# Fitting a nanobody to a helix and loop of a PAS fold protein

Where a helix gives way to a loop, a binder faces mixed chemistry: backbone groups that need hydrogen-bond partners lie beside charged and nonpolar side chains. Covering such a surface means compensating for the water it loses. Here the site belongs to a PAS fold protein from Alphaproteobacteria, and the binder is a nanobody.

Target sequence: MSLSDLMETLQALPSEAPVVFLTDEGEIGAGYHVTELKLSHVTSIDCGTRIANWSEAALQLLDGANGRHMTVGKLSAILGQSMSRVSGLATVPLKAEFAHGNEGMQLYGIDTPELTGAKVIVRLTQLRAQCKPALEMPANQNLSSCCGVSPQSQCCG

Starting nanobody: EVQLVESGGGLVQPGGSLTLSCAASGFTFSDYIMAWYRQAPGKKRELVAGVSKGGRTVYMDSVKGRFTISRDNAKNSVYLQMNSLRAEDTAVYYCAAKEWNPNDELRMYWGQGTLVTVSS

The predicted pose of the binder on its target:
Amino acid sequence: MSLSDLMETLQALPSEAPVVFLTDEGEIGAGYHVTELKLSHVTSIDCGTRIANWSEAALQLLDGANGRHMTVGKLSAILGQSMSRVSGLATVPLKAEFAHGNEGMQLYGIDTPELTGAKVIVRLTQLRAQCKPALEMPANQNLSSCCGVSPQSQCCG
Amino acid sequence: EVQLVESGGGLVQPGGSLTLSCAASGFTFSDYIMAWYRQAPGKKRELVAGVSKGGRTVYMDSVKGRFTISRDNAKNSVYLQMNSLRAEDTAVYYCAAKEWNPNDELRMYWGQGTLVTVSS
Repeated sequence: MSLSDLMETLQALPSEAPVVFLTDEGEIGAGYHVTELKLSHVTSIDCGTRIANWSEAALQLLDGANGRHMTVGKLSAILGQSMSRVSGLATVPLKAEFAHGNEGMQLYGIDTPELTGAKVIVRLTQLRAQCKPALEMPANQNLSSCCGVSPQSQCCG
Repeated sequence: EVQLVESGGGLVQPGGSLTLSCAASGFTFSDYIMAWYRQAPGKKRELVAGVSKGGRTVYMDSVKGRFTISRDNAKNSVYLQMNSLRAEDTAVYYCAAKEWNPNDELRMYWGQGTLVTVSS
């Protein structure tokens, strides 16, 4: 999901509805706020020795304790202003950065917003390390060069 | 001048179907987010379904799987197909157009509404 995909869905939702972010550990605290939208250019080498280059975006959230949830209208305004100010931000893959209690910031995938009752729910799915060669390859590739040639359990896990 | 004209409302039995239509004029239709809202007596107006400029749809929980919103940019029209109607769907249904500005507030335009009554 990109920032433009997120925005397009938010714009079709009621502007006054509160936006509630959920992780597996529960709701992000009311009074949360967006601290930063980032565009990153990434070069990586994976456990199969492949090099990759991509751009990605991050939505950084600060946990709240008390207060009111941000409305769809307010969030949409923040996101729209950020997209207008940062070239290339709108169309790259979007992740969230967050930690409950504001300690040990983690990465999350962002699900499509859904209207549930009077609230807009945005689920955040904690991201995990992945062995890219194992995910991309069917039986005709030797993923053993990542895992089976040397008995490394984590690369092929 | 912006005009939104709803049609297709009426009396229907539970389990029945209706199609609501909204004809739009006075603006560049493809630039607007289109939606259907409803208001039952004594209740607040609530979103039923919305469709973005790019065709993404949203629905309230109670109508998911029963109602379908669609838009036809060539005819400047938005539709609501309502199936498996229930008594609680009885309301005045309003067509709405949303103009969104990333640096400013949203502006909403409303039709006059069309009554849907679901009664045995």

Every interface is a computed model, and every effect on binding is predicted from it, not measured. Numbering runs sequentially along each chain, without an antibody scheme, and residues are the binder's unless assigned to the target.

At the start, CDR2 gathers around target E8, while I33 in CDR1 rests against target Q11 and A12 on the same helix. CDR3 reaches from that helix's end to a second helix at target G80. Framework residues L47 and D61 meet target P14 and T116, respectively. Each step modifies the current lead, the best design so far.

## Step 1: K98->R/W100->Y

The binder is altered by K98->R/W100->Y in CDR3, and its predicted grip is greatly loosened. In the lead, K98 hydrogen-bonds to the backbone of target Q11 and L13, while W100 lies against target M7, Q11, S76 and G80. The variant cannot be placed reliably, so neither substitution can be singled out. The starting design stays.

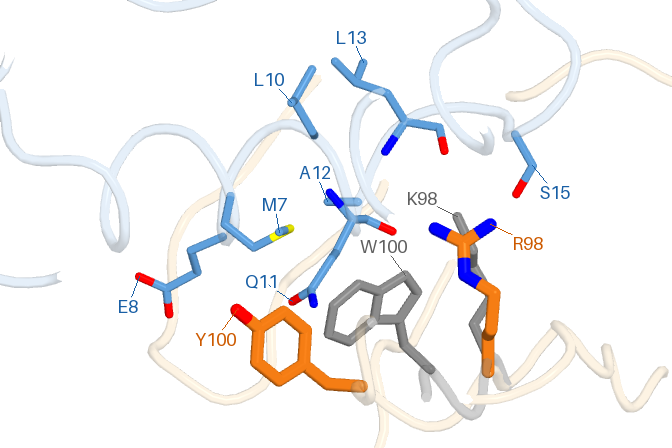
K98->R/W100->Y laid onto the earlier pose, with old side chains gray, new ones orange and target residues, including M7, Q11 and L13, blue. These views use one predicted model apiece and draw its polar contacts as dashes; the discussion ignores those that don't recur across predictions.

## Step 2: K53->Y

Consider K53->Y in CDR2: predicted affinity is about level with the current lead's. Lysine only grazes target E8, whereas tyrosine rests against target E8 and Q11 and hydrogen-bonds to the latter. K98 also gains a hydrogen bond to target S15. These additions may merely repay the cost of displacing water, and K53 is kept.

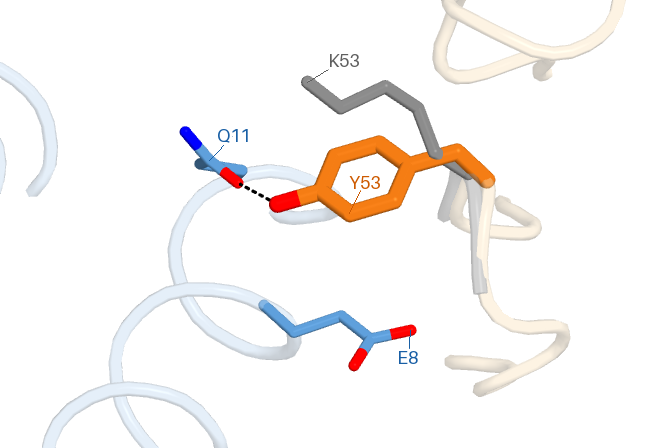
K53->Y beside target E8 and Q11.

## Step 3: N103->W/D104->F

The computed verdict on N103->W/D104->F in CDR3 is improved binding. Previously, N103 only brushes target Q81 and D104 has no stable partner. Now F104 sits against target A77, W103 makes no lasting contact, and L47 reaches target L13. A phenyl ring plausibly suits alanine's methyl group better than a carboxylate does, though this step does not separate the substitutions. Both are carried forward.

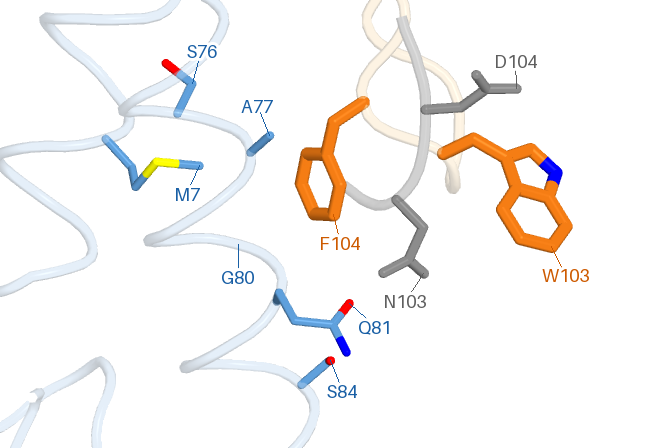
N103->W/D104->F near target M7, A77, G80, Q81 and S84.

## Step 4: R56->I

In the R56->I variant, the modelled interaction is strengthened. This CDR2 position gives up salt bridges to target D5 and E8 for simple packing against target E8 and T9. Exposed salt bridges compete with water and restrain a flexible side chain, which may be why a compact nonpolar residue can do at least as well. I56 joins the lead.

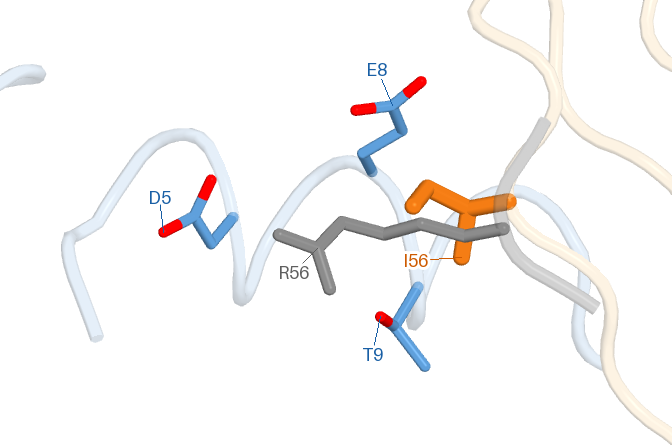
R56->I beside target D5, E8 and T9.

## Step 5: W100->N/L106->S

Altering CDR3 by W100->N/L106->S sharply loosens the predicted grip. Tryptophan's spread across target M7, Q11 and S76 shrinks to a hydrogen bond with Q11, and serine loses leucine's faint touch on target S15. W103 replaces P102 against target G80. Lost aromatic surface is a likely cause, though not an isolated one, and the lead is unchanged.

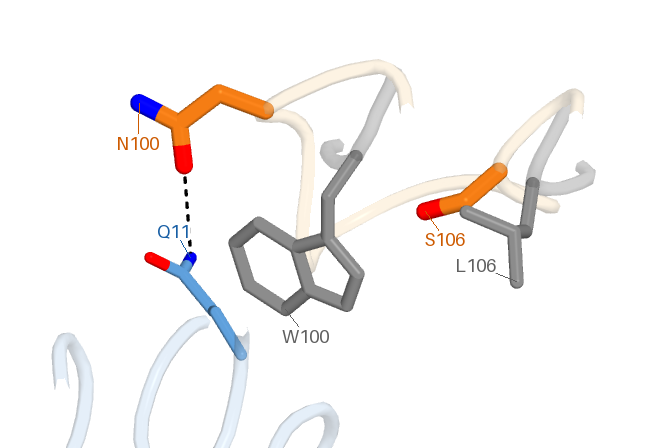
W100->N/L106->S near target Q11, with the old binder laid onto the new pose.

## Step 6: S52->I/K53->Y

Consider S52->I/K53->Y in CDR2: expected affinity falls far below the current lead's. S52 normally nestles against target E8 and hydrogen-bonds to it, but the variant has no dependable binding geometry. Since K53->Y alone is about neutral in step 2, suspicion falls on isoleucine, which adds bulk and removes the hydroxyl. Neither is kept.

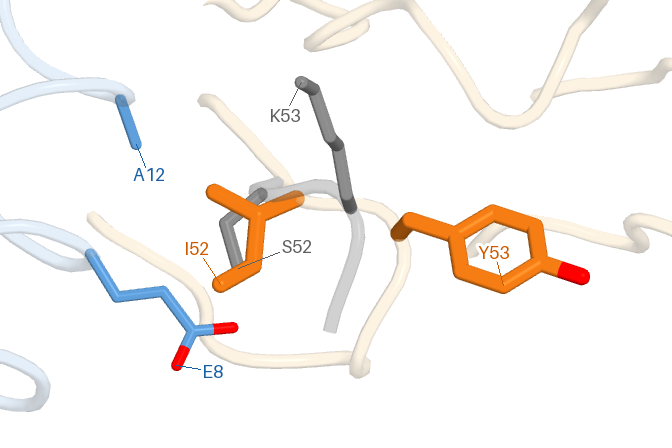
S52->I/K53->Y laid onto the earlier pose near target E8 and A12.

## Step 7: G54->N/K98->D

The predicted verdict on G54->N/K98->D is greatly reduced binding. In the lead, the backbone of G54 in CDR2 hydrogen-bonds to target E8, while K98 bonds to target S15 and the Q11 and L13 backbone. No convincing complex emerges for the variant. Aspartate cannot donate lysine's hydrogen bonds, and asparagine may strain the glycine turn, so either could be responsible. The lead stands.

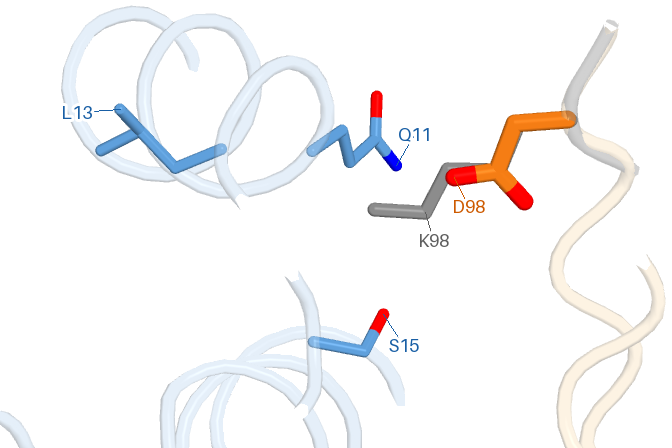
K98->D laid onto the earlier pose near target Q11, L13 and S15.

## Step 8: W100->Y/W103->N

In the W100->Y/W103->N variant, the interaction is predicted to strengthen. Y100 keeps tryptophan's contact with target Q11 but leaves target M7 and S76. W103, which in the current lead touches target Q81 and S84, reverts to an asparagine with no regular partner.

Meanwhile, F104 gains packing against target M7, A77 and G80, as P102 leaves G80. Trimming these CDR3 neighbours may give the phenyl ring room to settle. Both substitutions are carried forward.

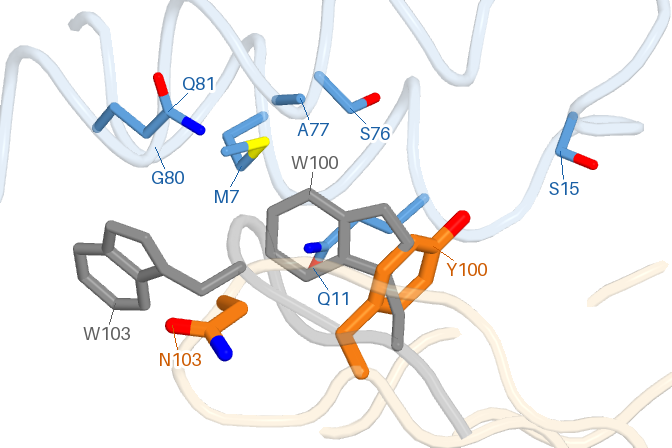
W100->Y/W103->N among target M7, Q11, S76, A77, G80 and Q81.

## Step 9: I56->R/K98->R

The binder is altered by I56->R/K98->R, and its computed grip is much looser. The lead sets I56 against target E8 and K98 against the target backbone, but the variant's placement is too uncertain for comparison. K98->R is shared with step 1, which makes it a suspect. Both substitutions are dropped.

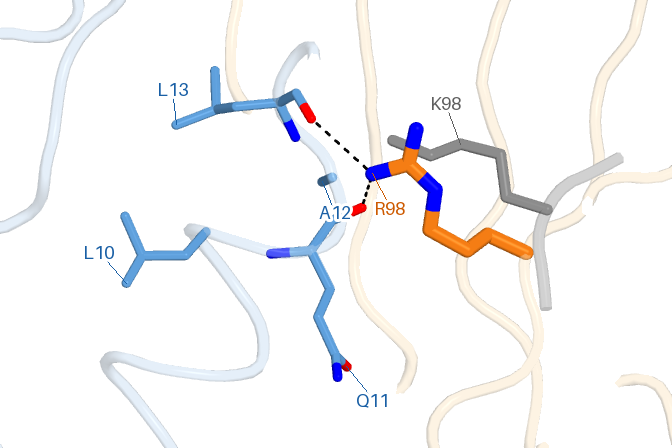
K98->R beside target L10, Q11, A12 and L13.

## Step 10: Y100->V/F104->S

Consider Y100->V/F104->S: relative to the current lead, predicted affinity is greatly lowered. Valine still meets target Q11, but serine retains none of F104's packing on target M7, A77, G80 and Q81. Uncovering that patch probably matters, although the smaller residue at 100 may contribute. I56 gains contact with target T9, yet the lead stays.

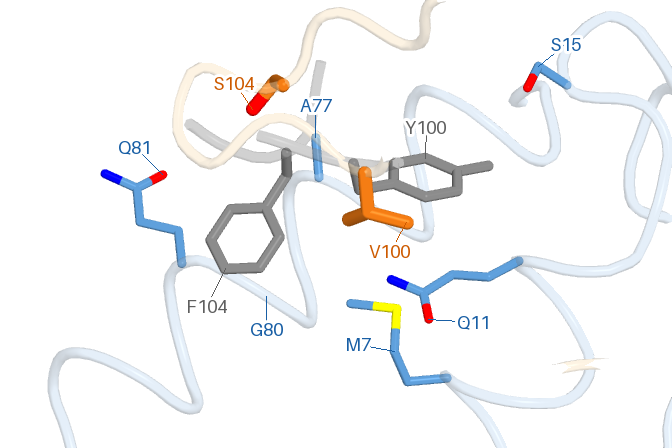
Y100->V/F104->S near target M7, Q11, A77, G80 and Q81.

## Step 11: V58->I/K98->L

The modelled verdict on V58->I/K98->L is far weaker binding. In the lead, V58 in CDR2 fits against target A12 and L13, near the backbone that K98 holds. The variant yields no trustworthy arrangement. Leucine lacks lysine's hydrogen-bonding tip, and isoleucine might crowd the valine site, but the effects cannot be separated. Neither is adopted.

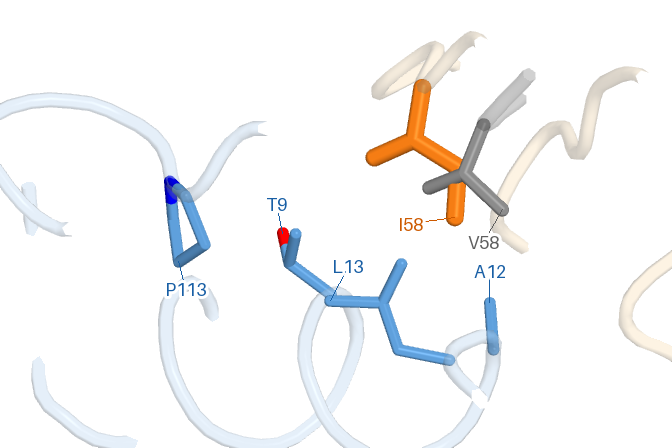
V58->I beside target T9, A12, L13 and P113.

## Step 12: N103->Y/F104->L

In the N103->Y/F104->L variant, the predicted interaction is severely weakened. Tyrosine gives the previously idle position 103 a contact with target S84, but leucine has no steady hold on the patch that F104 covers. Nonpolar character alone may be insufficient there, with a broad, flat ring fitting better. The lead is retained.

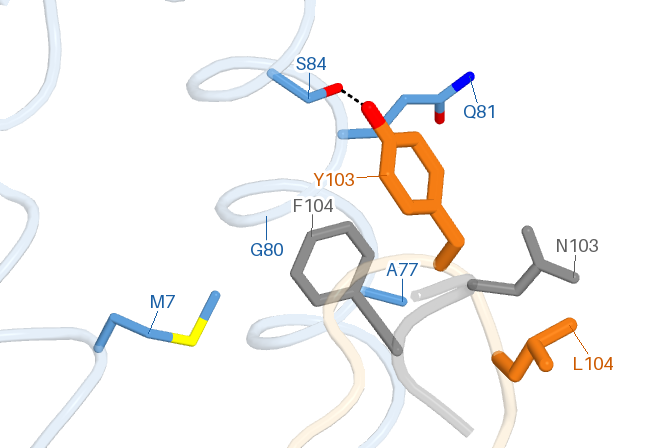
N103->Y/F104->L near target M7, A77, G80, Q81 and S84.

## Step 13: I56->R/R107->I

Altering the binder by I56->R/R107->I leaves its expected grip about as it is. Arginine at 56 restores the salt bridges to target D5 and E8, while CDR3 position 107 has no persistent contact either way. Given step 4, isoleucine's advantage at 56 may depend on context, or R107->I may offset its loss. The contacts do not decide this, and the lead stays.

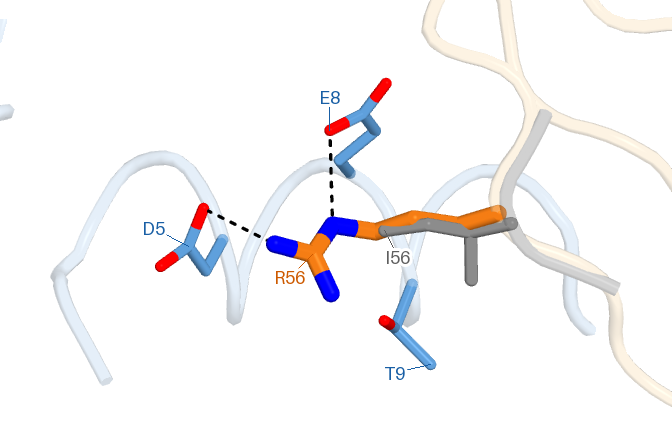
I56->R beside target D5, E8 and T9.

## Step 14: K98->R

Consider K98->R alone: computed affinity drops far below the current lead's. Arginine still hydrogen-bonds to the backbone of target Q11 and L13. Elsewhere, F104 loses target M7 and I56 gains target T9. These small shifts hardly explain so large a loss, but the wider guanidinium group may fit the helix end poorly. Preserving charge is apparently not enough, and K98 stays.

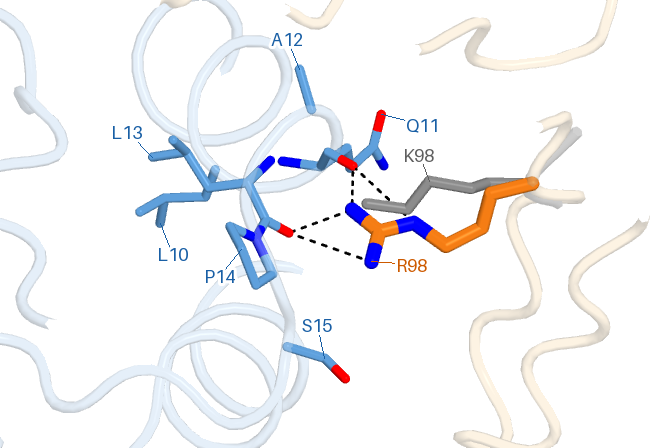
K98->R beside target L10 through S15.

## Step 15: I33->H/F104->L

The predicted verdict on I33->H/F104->L is much reduced binding. Histidine keeps CDR1 against target Q11 and adds a hydrogen bond there, but loses target A12. Leucine reaches target A77 and G80 while missing M7 and Q81. I56 gains target T9, and framework K64 forms a salt bridge with target E114. The lost packing seems to outweigh these additions, and the variant is set aside.

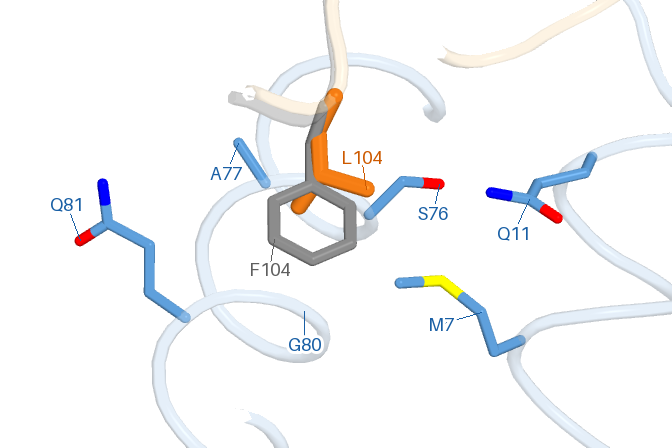
F104->L among target M7, A77, G80 and Q81.

## Step 16: K98->H/L106->I

In the K98->H/L106->I variant, the modelled interaction is greatly weakened. Its contacts cannot be read with confidence. Because L106 only skims target S15, histidine is the likelier cause: shorter than lysine and mostly uncharged, it may fail to engage the backbone of target Q11 and L13. The lead is unchanged.

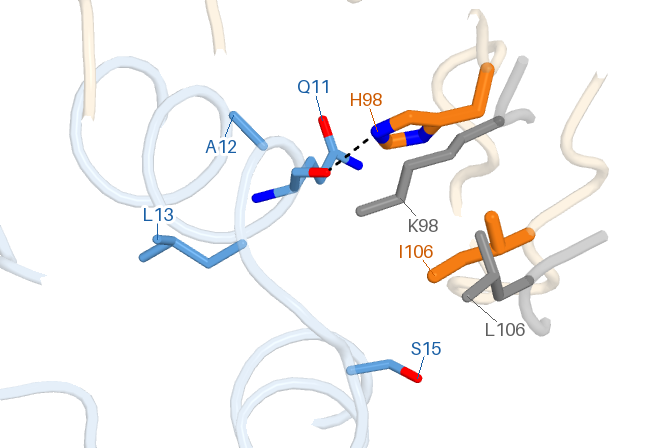
K98->H/L106->I near target Q11, A12, L13 and S15.

## Step 17: Y100->F

The binder is altered by Y100->F, and its predicted grip is loosened. Both rings lie against target Q11, but F104 now loses target M7. Tyrosine's hydroxyl has no evident hydrogen bond to the target, so it may help indirectly, through solvation or the shape of CDR3. Y100 is kept.

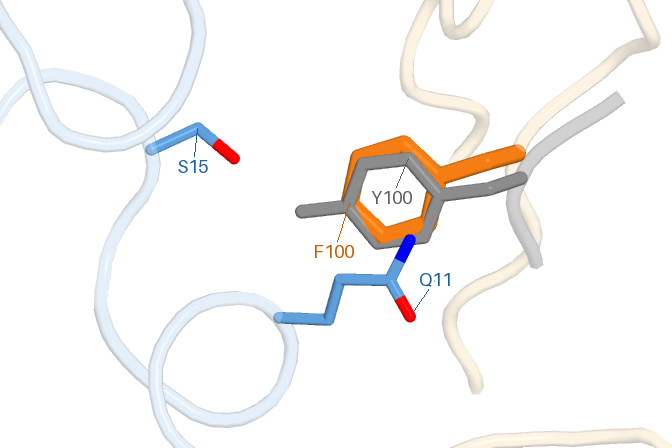
Y100->F beside target Q11 and S15.

## Step 18: G54->D/I56->M

Consider G54->D/I56->M: expected affinity is far lower than the current lead's. Both original residues meet target E8, G54 through its backbone and I56 through packing. The variant finds no reliable orientation. Aspartate could repel that glutamate or distort the turn, though methionine's share is unknown. Neither is kept.

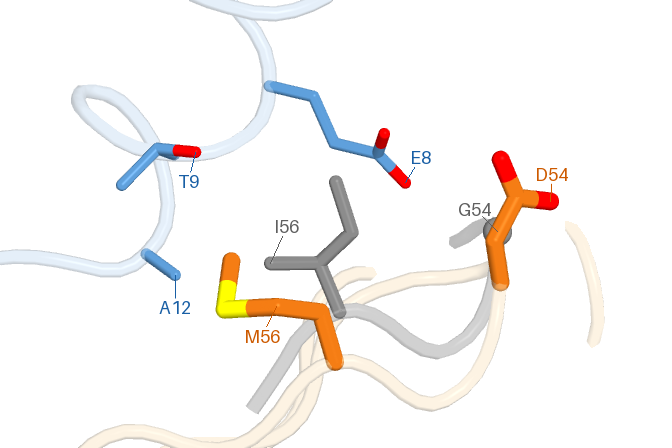
G54->D/I56->M near target E8, T9 and A12.

## The resulting design: R56->I/W100->Y/D104->F

The best design overall is the lead from step 8, predicted to bind far better than the start. Position 103 is back to its original asparagine.

Final nanobody: EVQLVESGGGLVQPGGSLTLSCAASGFTFSDYIMAWYRQAPGKKRELVAGVSKGGITVYMDSVKGRFTISRDNAKNSVYLQMNSLRAEDTAVYYCAAKEYNPNFELRMYWGQGTLVTVSS

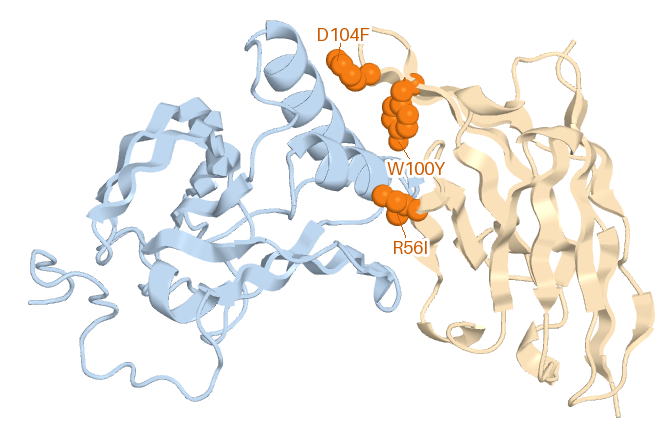
The whole final complex, with the target pale blue, the binder pale orange and the side chains from R56->I/W100->Y/D104->F as orange spheres.

## What this target wants from a binder

The predictions favor lysine at 98, bonding to the backbone of target Q11 and L13 where the helix ends. Every variant replacing it fares far worse, even with arginine as the only change.

They also favor phenylalanine at 104, spanning target M7, A77, G80 and Q81, although this position is never varied alone. Beside it, tyrosine at 100 lies against target Q11 and is preferred to phenylalanine. Position 103 does not appear to need a large side chain.

Around target E8, the models favor keeping S52 and G54 small and able to hydrogen-bond. Isoleucine suits 56, where salt bridges appear dispensable. I33 and V58 supply nonpolar packing around target A12, and L47 and D61 extend the interface along the framework, though those two are untested.

The predictions argue against crowding the CDR2 turn, placing acids at 54 or 98, and shrinking the rings at 100 and 104 to small or aliphatic side chains, with the caution that this evidence comes from paired substitutions. At this site, they appear to reward close fit more than added polar contacts.